Designing a minibinder against a DUF2383 domain-containing protein

The target is a DUF2383 domain-containing protein from Gammaproteobacteria.

Target sequence: MSETACFLHDLIQISRDGTEFYEEAARTVSDKKLSRVFTDMAKAKTTLADNLLVELKPGTKPGAKSIDLVSDVVQTYAGIGRGFKAVNSAHITAMEQSETQIQGSLQKVVMDRDNSFVIRVLAKQYVHTAENLKAELRSRKRSLA

Starting binder sequence: MNLRDAALIKLKEGGSNLDDEFVEDFLKFIAEFNGDDPMDATDADREELKEWLKEKYEEFEAQ

Predicted structure:
């Protein structure tokens, strides 16, 4: 049983859920700068999901055991909800915290030599992109006051 | 930019000669997407990447 293969399937699912969440946020929020940040978030997550899926071996199946990360991220998105017309500081903080959690999981992928080199490169690229996007979220959070 | 797009760019520039020099150039190219922080690639990692690039070349040629 490979925890690595189960974990990558969860990361794909989380990324696709994030794409849907941030695309809706981008469409709905009135702040044009926030809309662009949310668009870039969705794009980064789509890229990660698509690239990871291509590199997974045929027949690899999700395990039953990767529930905690998926559940935590899904609950965060559900807690923010769909009311993006009135995005506030608490919403941005929750988004930052979710990205930090996902980034930590991808750092584990980068460090685990059981992952192929290509998968480790893909994880590293997302970590770099996510650091930049989190900084943009933080900057926009300060301007919401 | 995703890794497949990077492969397409470099393979169009460098053609079909997928030698060790090509792999090193590819590693330098993709480091730009890691904040200029190159991955510590072992010799085994480099061979894996070369095989991955050959696979992408064949895919691109089949299209």
């Amino acid at each position: 049983m490979s925890e690595t293969a189960c974990f990558l399937h969860d990361l794909i699912q989380i990324s696709r859920d994030g794409t849907e969440f941030y695309e809706e946020a981008a469409r709905t929020v009135s702040d044009k700068k926030l809309s662009r940040v949310f668009t870039d978030m969705a794009k980064a997550k789509t890229t990660l999901a698509d690239n990871l899926l291509v590199e997974l071996k045929p027949g690899t199946k999700p395990g039953a055991k990767s529930i905690d990360l998926v559940s935590d991220v899904v609950q965060t998105y559900a807690g923010i909800g769909r009311g993006f017309k009135a995005v506030n500081s608490a919403h941005i903080t929750a988004m930052e915290q979710s990205e930090t959690q996902i980034q930590g999981s991808l750092q584990k992928v980068v460090m685990d030599r059981d992952n192929s080199f290509v998968i480790r490169v893909l994880a590293k690229q997302y970590v770099h992109t996510a650091e930049n996007l989190k900084a943009e979220l933080r900057s926009r959070k300060r301007s919401l006051a | 930019m995703n890794l497949r797009d990077a492969a397409l760019i470099k393979l169009k520039e460098g053609g079909s000669n997928l030698d060790d020099e090509f792999v090193e150039d590819f590693l330098k190219f993709i480091a730009e997407f890691n904040g200029d922080d190159p991955m510590d690639a072992t010799d085994a990692d480099r061979e894996e990447l070369k095989e991955w690039l050959k696979e992408k070349y064949e895919e691109f040629e089949a299209q």

All structures and outcomes here are computed predictions, and real binding may differ.

Trial 1. The binder's L27, in its second helix, rests against the target's F117. What happens when L27Y offers that ring an aromatic partner? Result: Predicted affinity falls sharply, and L27 stays. The binder is no longer placed with confidence, perhaps because tyrosine is too bulky for the space beside F117.

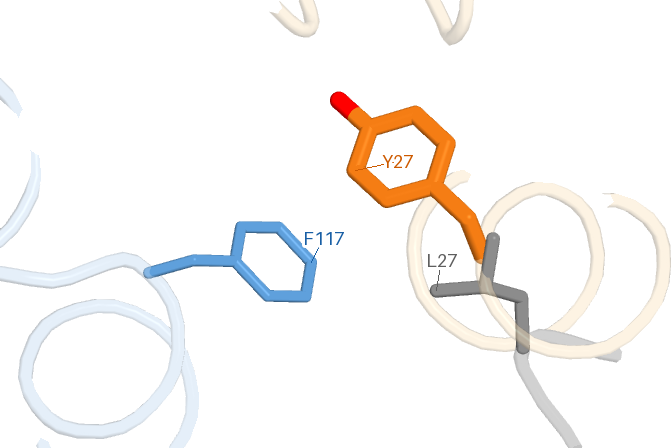
L27Y beside the target's F117, with the old side chain in gray, the new one in orange and the target in blue. These views use one predicted model apiece and draw its polar contacts as dashes; some don't hold up in repeat predictions, and the text doesn't count them.

Trial 2. In the binder's third helix, D45 forms salt bridges with the target's R113 and R120 and touches its F117. How does D45F, trading charge for a hydrophobic ring, fare? Result: It ranks far lower and is dropped. No reliable binding arrangement emerges, which suggests that the arginines need an acidic partner or that the ring does not fit.

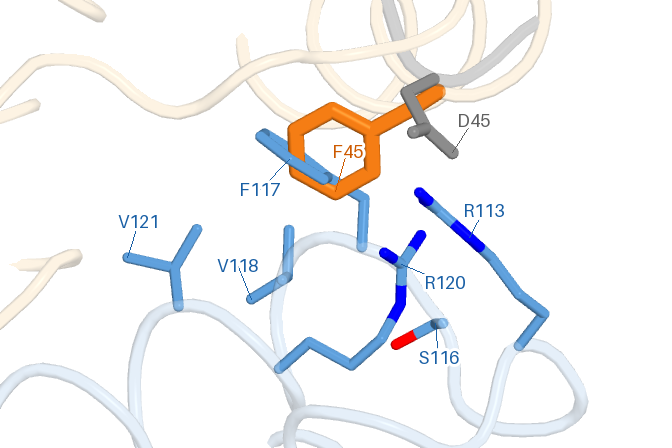
D45F overlaid on the earlier pose, near the target's R113, F117 and R120.

Trial 3. One turn along, the binder's E48 lies against the target's S116 and F117 and hydrogen bonds to the F117 backbone. What does the charge reversal E48R do? Result: It is predicted to impair binding severely and is set aside. The complex becomes uncertain. Arginine probably cannot replace glutamate as a hydrogen bond acceptor, and it brings positive charge near the target's R120.

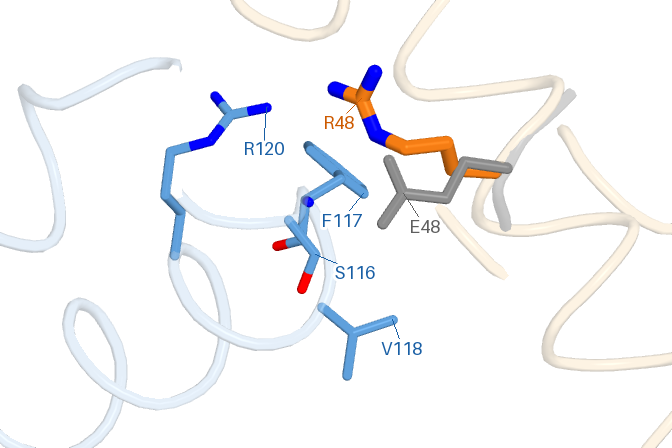
E48R overlaid on the earlier pose, near the target's S116, F117, V118 and R120.

Trial 4. N34, in the binder's second helix, touches the target's K124. Does the hydrophobic substitution N34I make a difference? Result: It is predicted to be harmless but no gain, so the starting design stands. Isoleucine keeps the K124 contact and also reaches the target's Q125, so an added contact need not improve a design.

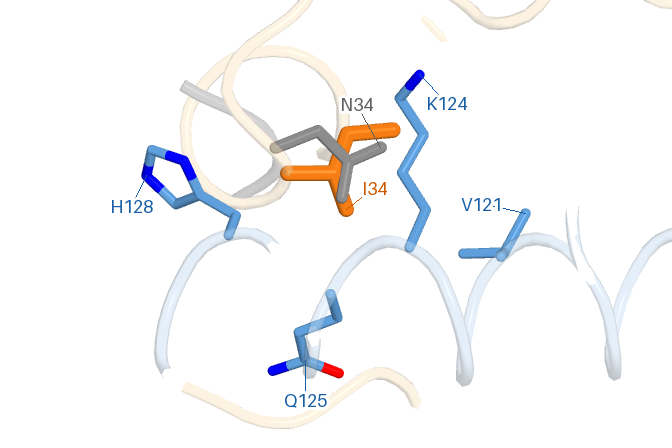
N34I with the target's V121, K124, Q125 and H128.

Trial 5. In the same helix, the binder's F29 has no steady contact with the target. What follows from shrinking it with F29L? Result: Predicted affinity rises, making this the best design so far. Leucine makes no steady contact either, while the binder's L3 loses touch with the target's V121, and the binder's F33 with the target's Q125. These contacts do not explain the gain, which may come from packing within the binder.

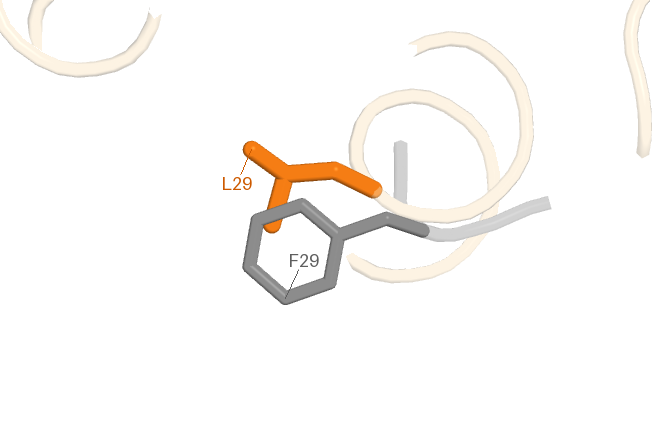
F29L, with no target residue close enough to be drawn.

Trial 6. With F29L carried forward, how does L27I, which reshapes a binder side chain touching the target's F117, compare? Result: The design ranks about the same, and leucine is retained. Isoleucine has no lasting contact with the target, so this particular touch on F117 appears dispensable. Tyrosine's trouble was more likely its bulk or its hydroxyl group.

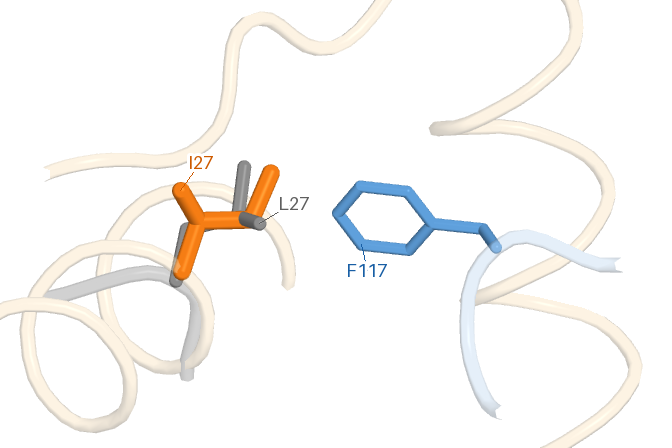
L27I beside the target's F117.

Trial 7. The binder's L3, in the first helix, meets the target's L122 and makes a backbone hydrogen bond to its N51. The binder's loop residue D37 lies against the target's K124 and forms a salt bridge with it. What comes of L3S+D37E? Result: The pair is predicted to be very harmful and is discarded, with no dependable placement of the binder. Glutamate keeps the negative charge, so the loss of leucine's hydrophobic surface is the likelier cause, though the substitutions are not separated here.

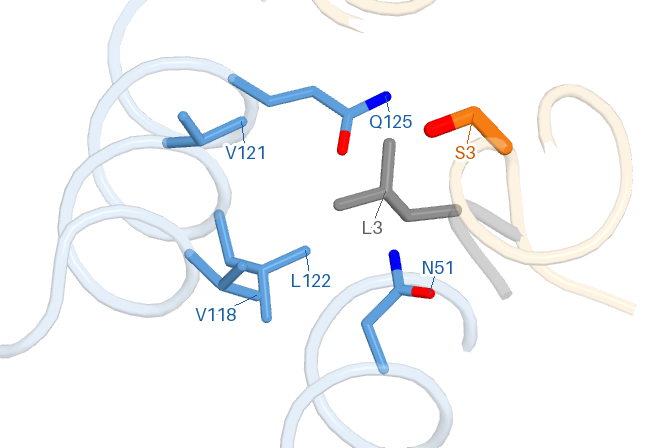
L3S overlaid on the earlier pose, near the target's N51, V118, V121 and L122.

Trial 8. Suppose the binder's L3, on the target's L122, grows into a ring, while the binder's E48, bonded to the target's F117 backbone, reverses charge. Where does L3F+E48R rank? Result: Far lower than the best design so far, with no trustworthy complex. E48R was already very harmful alone in the predictions, so this says little about phenylalanine at position 3.

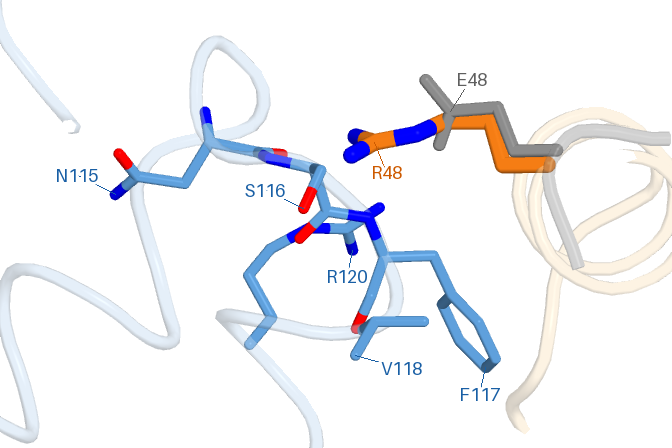
E48R overlaid on the earlier pose, near the target's S116, F117 and R120.

Trial 9. Lysine has a long carbon chain with a charged tip. How does L3K do where the binder's leucine meets the target's L122 and N51? Result: Predicted affinity falls steeply, and L3 stays. The binder finds no well-defined position, plausibly because a charge sits poorly beside the target's hydrophobic V118, V121 and L122.

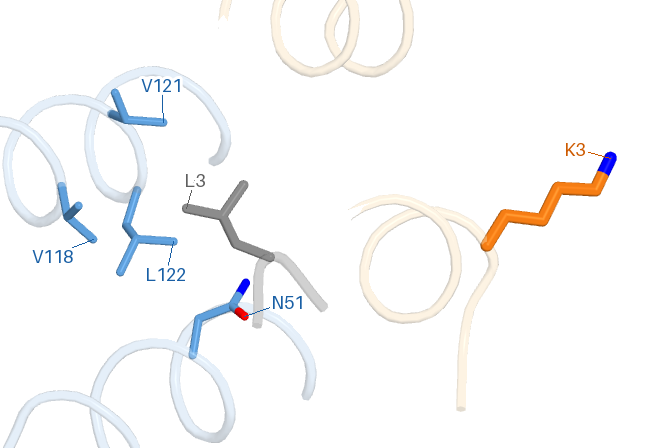
L3K overlaid on the earlier pose, near the target's N51, V118, V121 and L122.

Trial 10. The binder's L3 touches the target's L122, and its neighbour R4 leans on the target's V54. What if L3Q+R4A makes the first polar and trims the second? Result: The pair is predicted to impair binding greatly and is not kept. The binding arrangement is again unresolved. Either substitution could be responsible, although the outcome fits a preference for leucine at position 3.

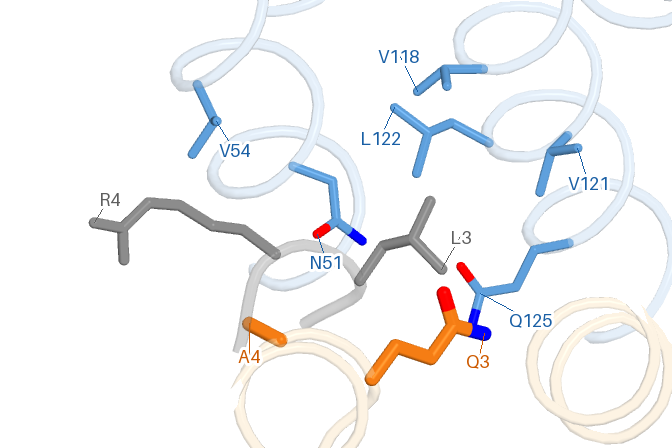
L3Q+R4A overlaid on the earlier pose, near the target's N51, V54 and L122.

Trial 11. The binder's loop residue M39 spreads across the target's F117, R120, V121 and K124. What is the effect of M39V, with its shorter, branched side chain? Result: It is predicted to improve binding and joins F29L in the best design so far. Valine gives up R120 but keeps the rest. Elsewhere, backbone hydrogen bonds appear from the binder's M1 and N34 to the target's Q125 and H128, respectively. A compact, less flexible side chain may let the binder settle more closely.

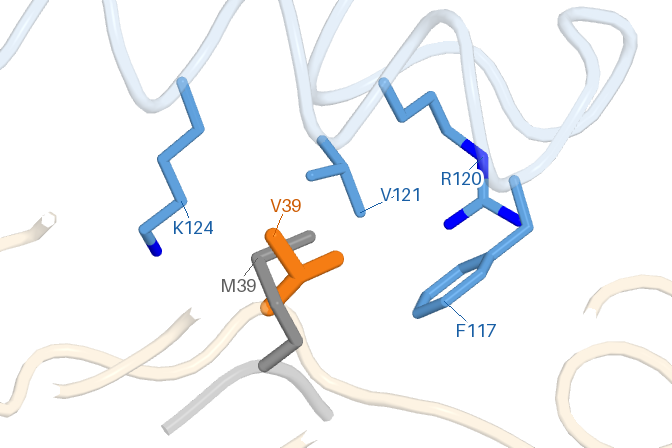
M39V with the target's F117, R120, V121 and K124.

Trial 12. The binder's R4 rests on the target's hydrophobic V54. How does R4M, still long but uncharged, fare? Result: Predicted affinity falls, so arginine remains. Methionine contacts the target's E55 instead. The binder's N2 and L3 pick up the target's T47 and V121, but the binder's M1 and L3 lose their backbone hydrogen bonds to the target's N51. That loss probably outweighs the new packing.

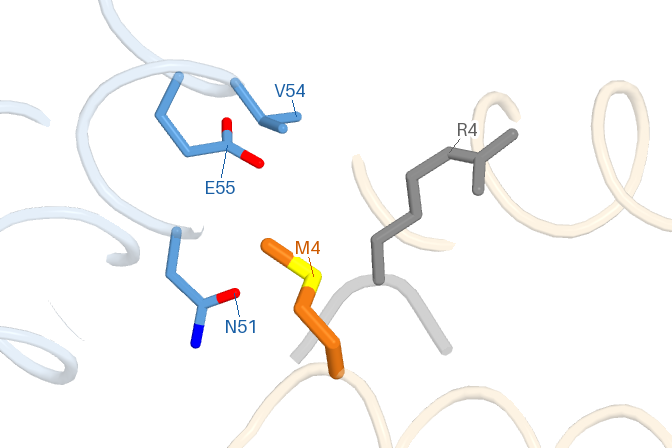
R4M with the target's N51, V54 and E55.

Trial 13. The binder's N34 has a backbone hydrogen bond to the target's H128. Its W52, in the third helix, hydrogen bonds to the target's E55 and lies against that residue and V118. What does N34Q+W52R bring? Result: The design ranks far lower and is rejected. The binder's R52 forms a salt bridge with the target's E55 and still touches V118, while Q34 trades H128 for the target's V121 and K124. Despite some new contacts elsewhere, backbone hydrogen bonds from the binder's N-terminal end to the target's N51 and Q125 vanish, which may account for the drop.

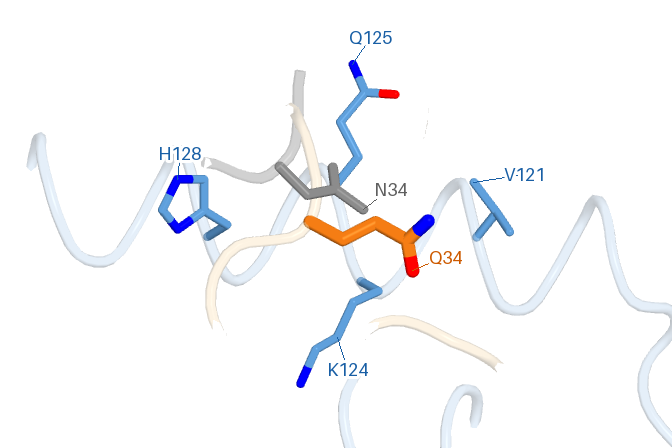
N34Q with the target's V121, K124, Q125 and H128.

Trial 14. What about W52R alone, replacing the binder's ring against the target's E55 and V118? Result: It is predicted to be very harmful, and W52 stays. No confident complex forms. An opposite charge for the target's E55 apparently cannot make up for tryptophan's broad, rigid surface, and this substitution could explain the previous trial by itself.

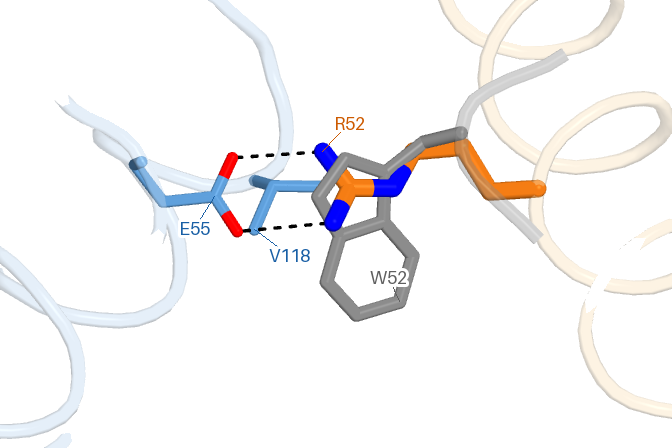
W52R with the target's E55 and V118.

Trial 15. The binder's L27 touches the target's F117, and its N34 bonds to the target's H128. What happens when L27V+N34Q shortens one and lengthens the other? Result: Predicted affinity rises, and both enter the best design so far. V27 has no steady target contact, while Q34 lies on the target's V121 and K124. The binder's I30 now reaches the target's F117, and its V39 the target's R120. The binder's D37 exchanges its salt bridge with K124 for a backbone hydrogen bond. Closer packing around F117 and V121 may be the reason, but neither substitution can be credited alone.

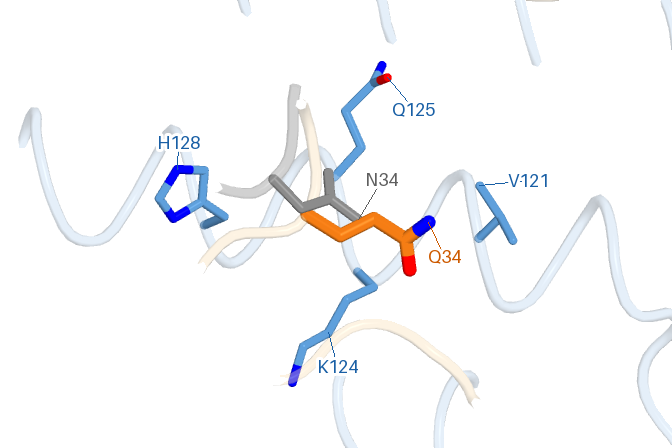
N34Q near the target's V121, K124, Q125 and H128.

Trial 16. In this updated binder, R4 still sits on the target's V54. What does R4M do now? Result: It ranks far lower and is not adopted. Methionine moves onto the target's N51 and E55. Backbone hydrogen bonds are lost from the binder's M1 and L3 to N51, and from M1 to the target's Q125. Both R4M trials suggest that arginine helps hold the binder's N-terminal end in place.

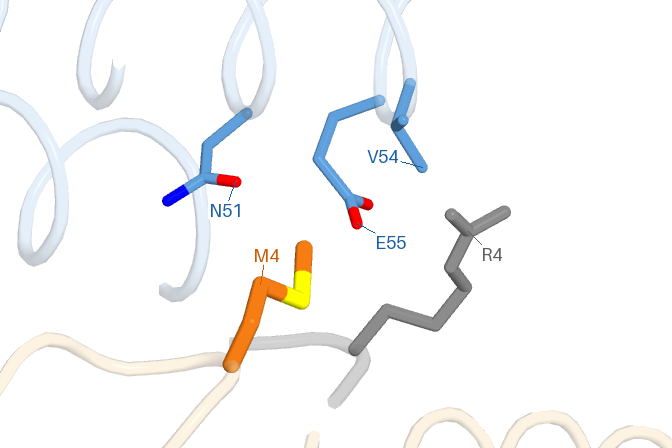
R4M near the target's N51, V54 and E55.

The best design overall is that of trial 15, carrying L27V+F29L+N34Q+M39V. It ranks far higher than the start, and its interface is predicted with confidence.

Final binder sequence: MNLRDAALIKLKEGGSNLDDEFVEDFVKLIAEFQGDDPVDATDADREELKEWLKEKYEEFEAQ

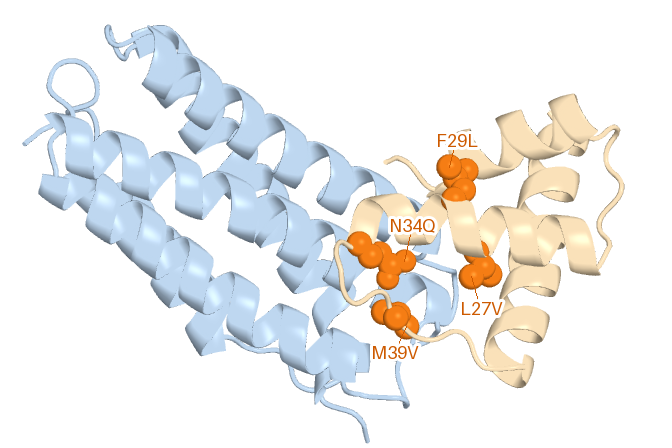
The final complex, with the target in pale blue, the binder in pale orange and the side chains changed from the start as orange spheres.

What, then, does this target want from a binder? The predictions favor hydrophobic cover for the target's F117, V118, V121 and L122. The binder's I30, V39, A41 and L49 gather around F117, with compact valine preferred to methionine at 39. Leucine at binder position 3 covers L122, and tryptophan at 52 covers V118 while hydrogen bonding to the target's E55.

Around that patch, the predictions favor acidic binder side chains at 45, for the target's R113 and R120, and at 48, for its F117 backbone. They also favor arginine at binder position 4, against the target's V54, with the nearby backbone bonds to its N51 intact. Within the binder's second helix, leucine is preferred to phenylalanine at 29, and valine at 27 with glutamine at 34 is favored as a pair. The predictions argue against tyrosine at 27, phenylalanine at 45, methionine at 4, and a positive charge at 3, 48 or 52, even where that charge could form a salt bridge.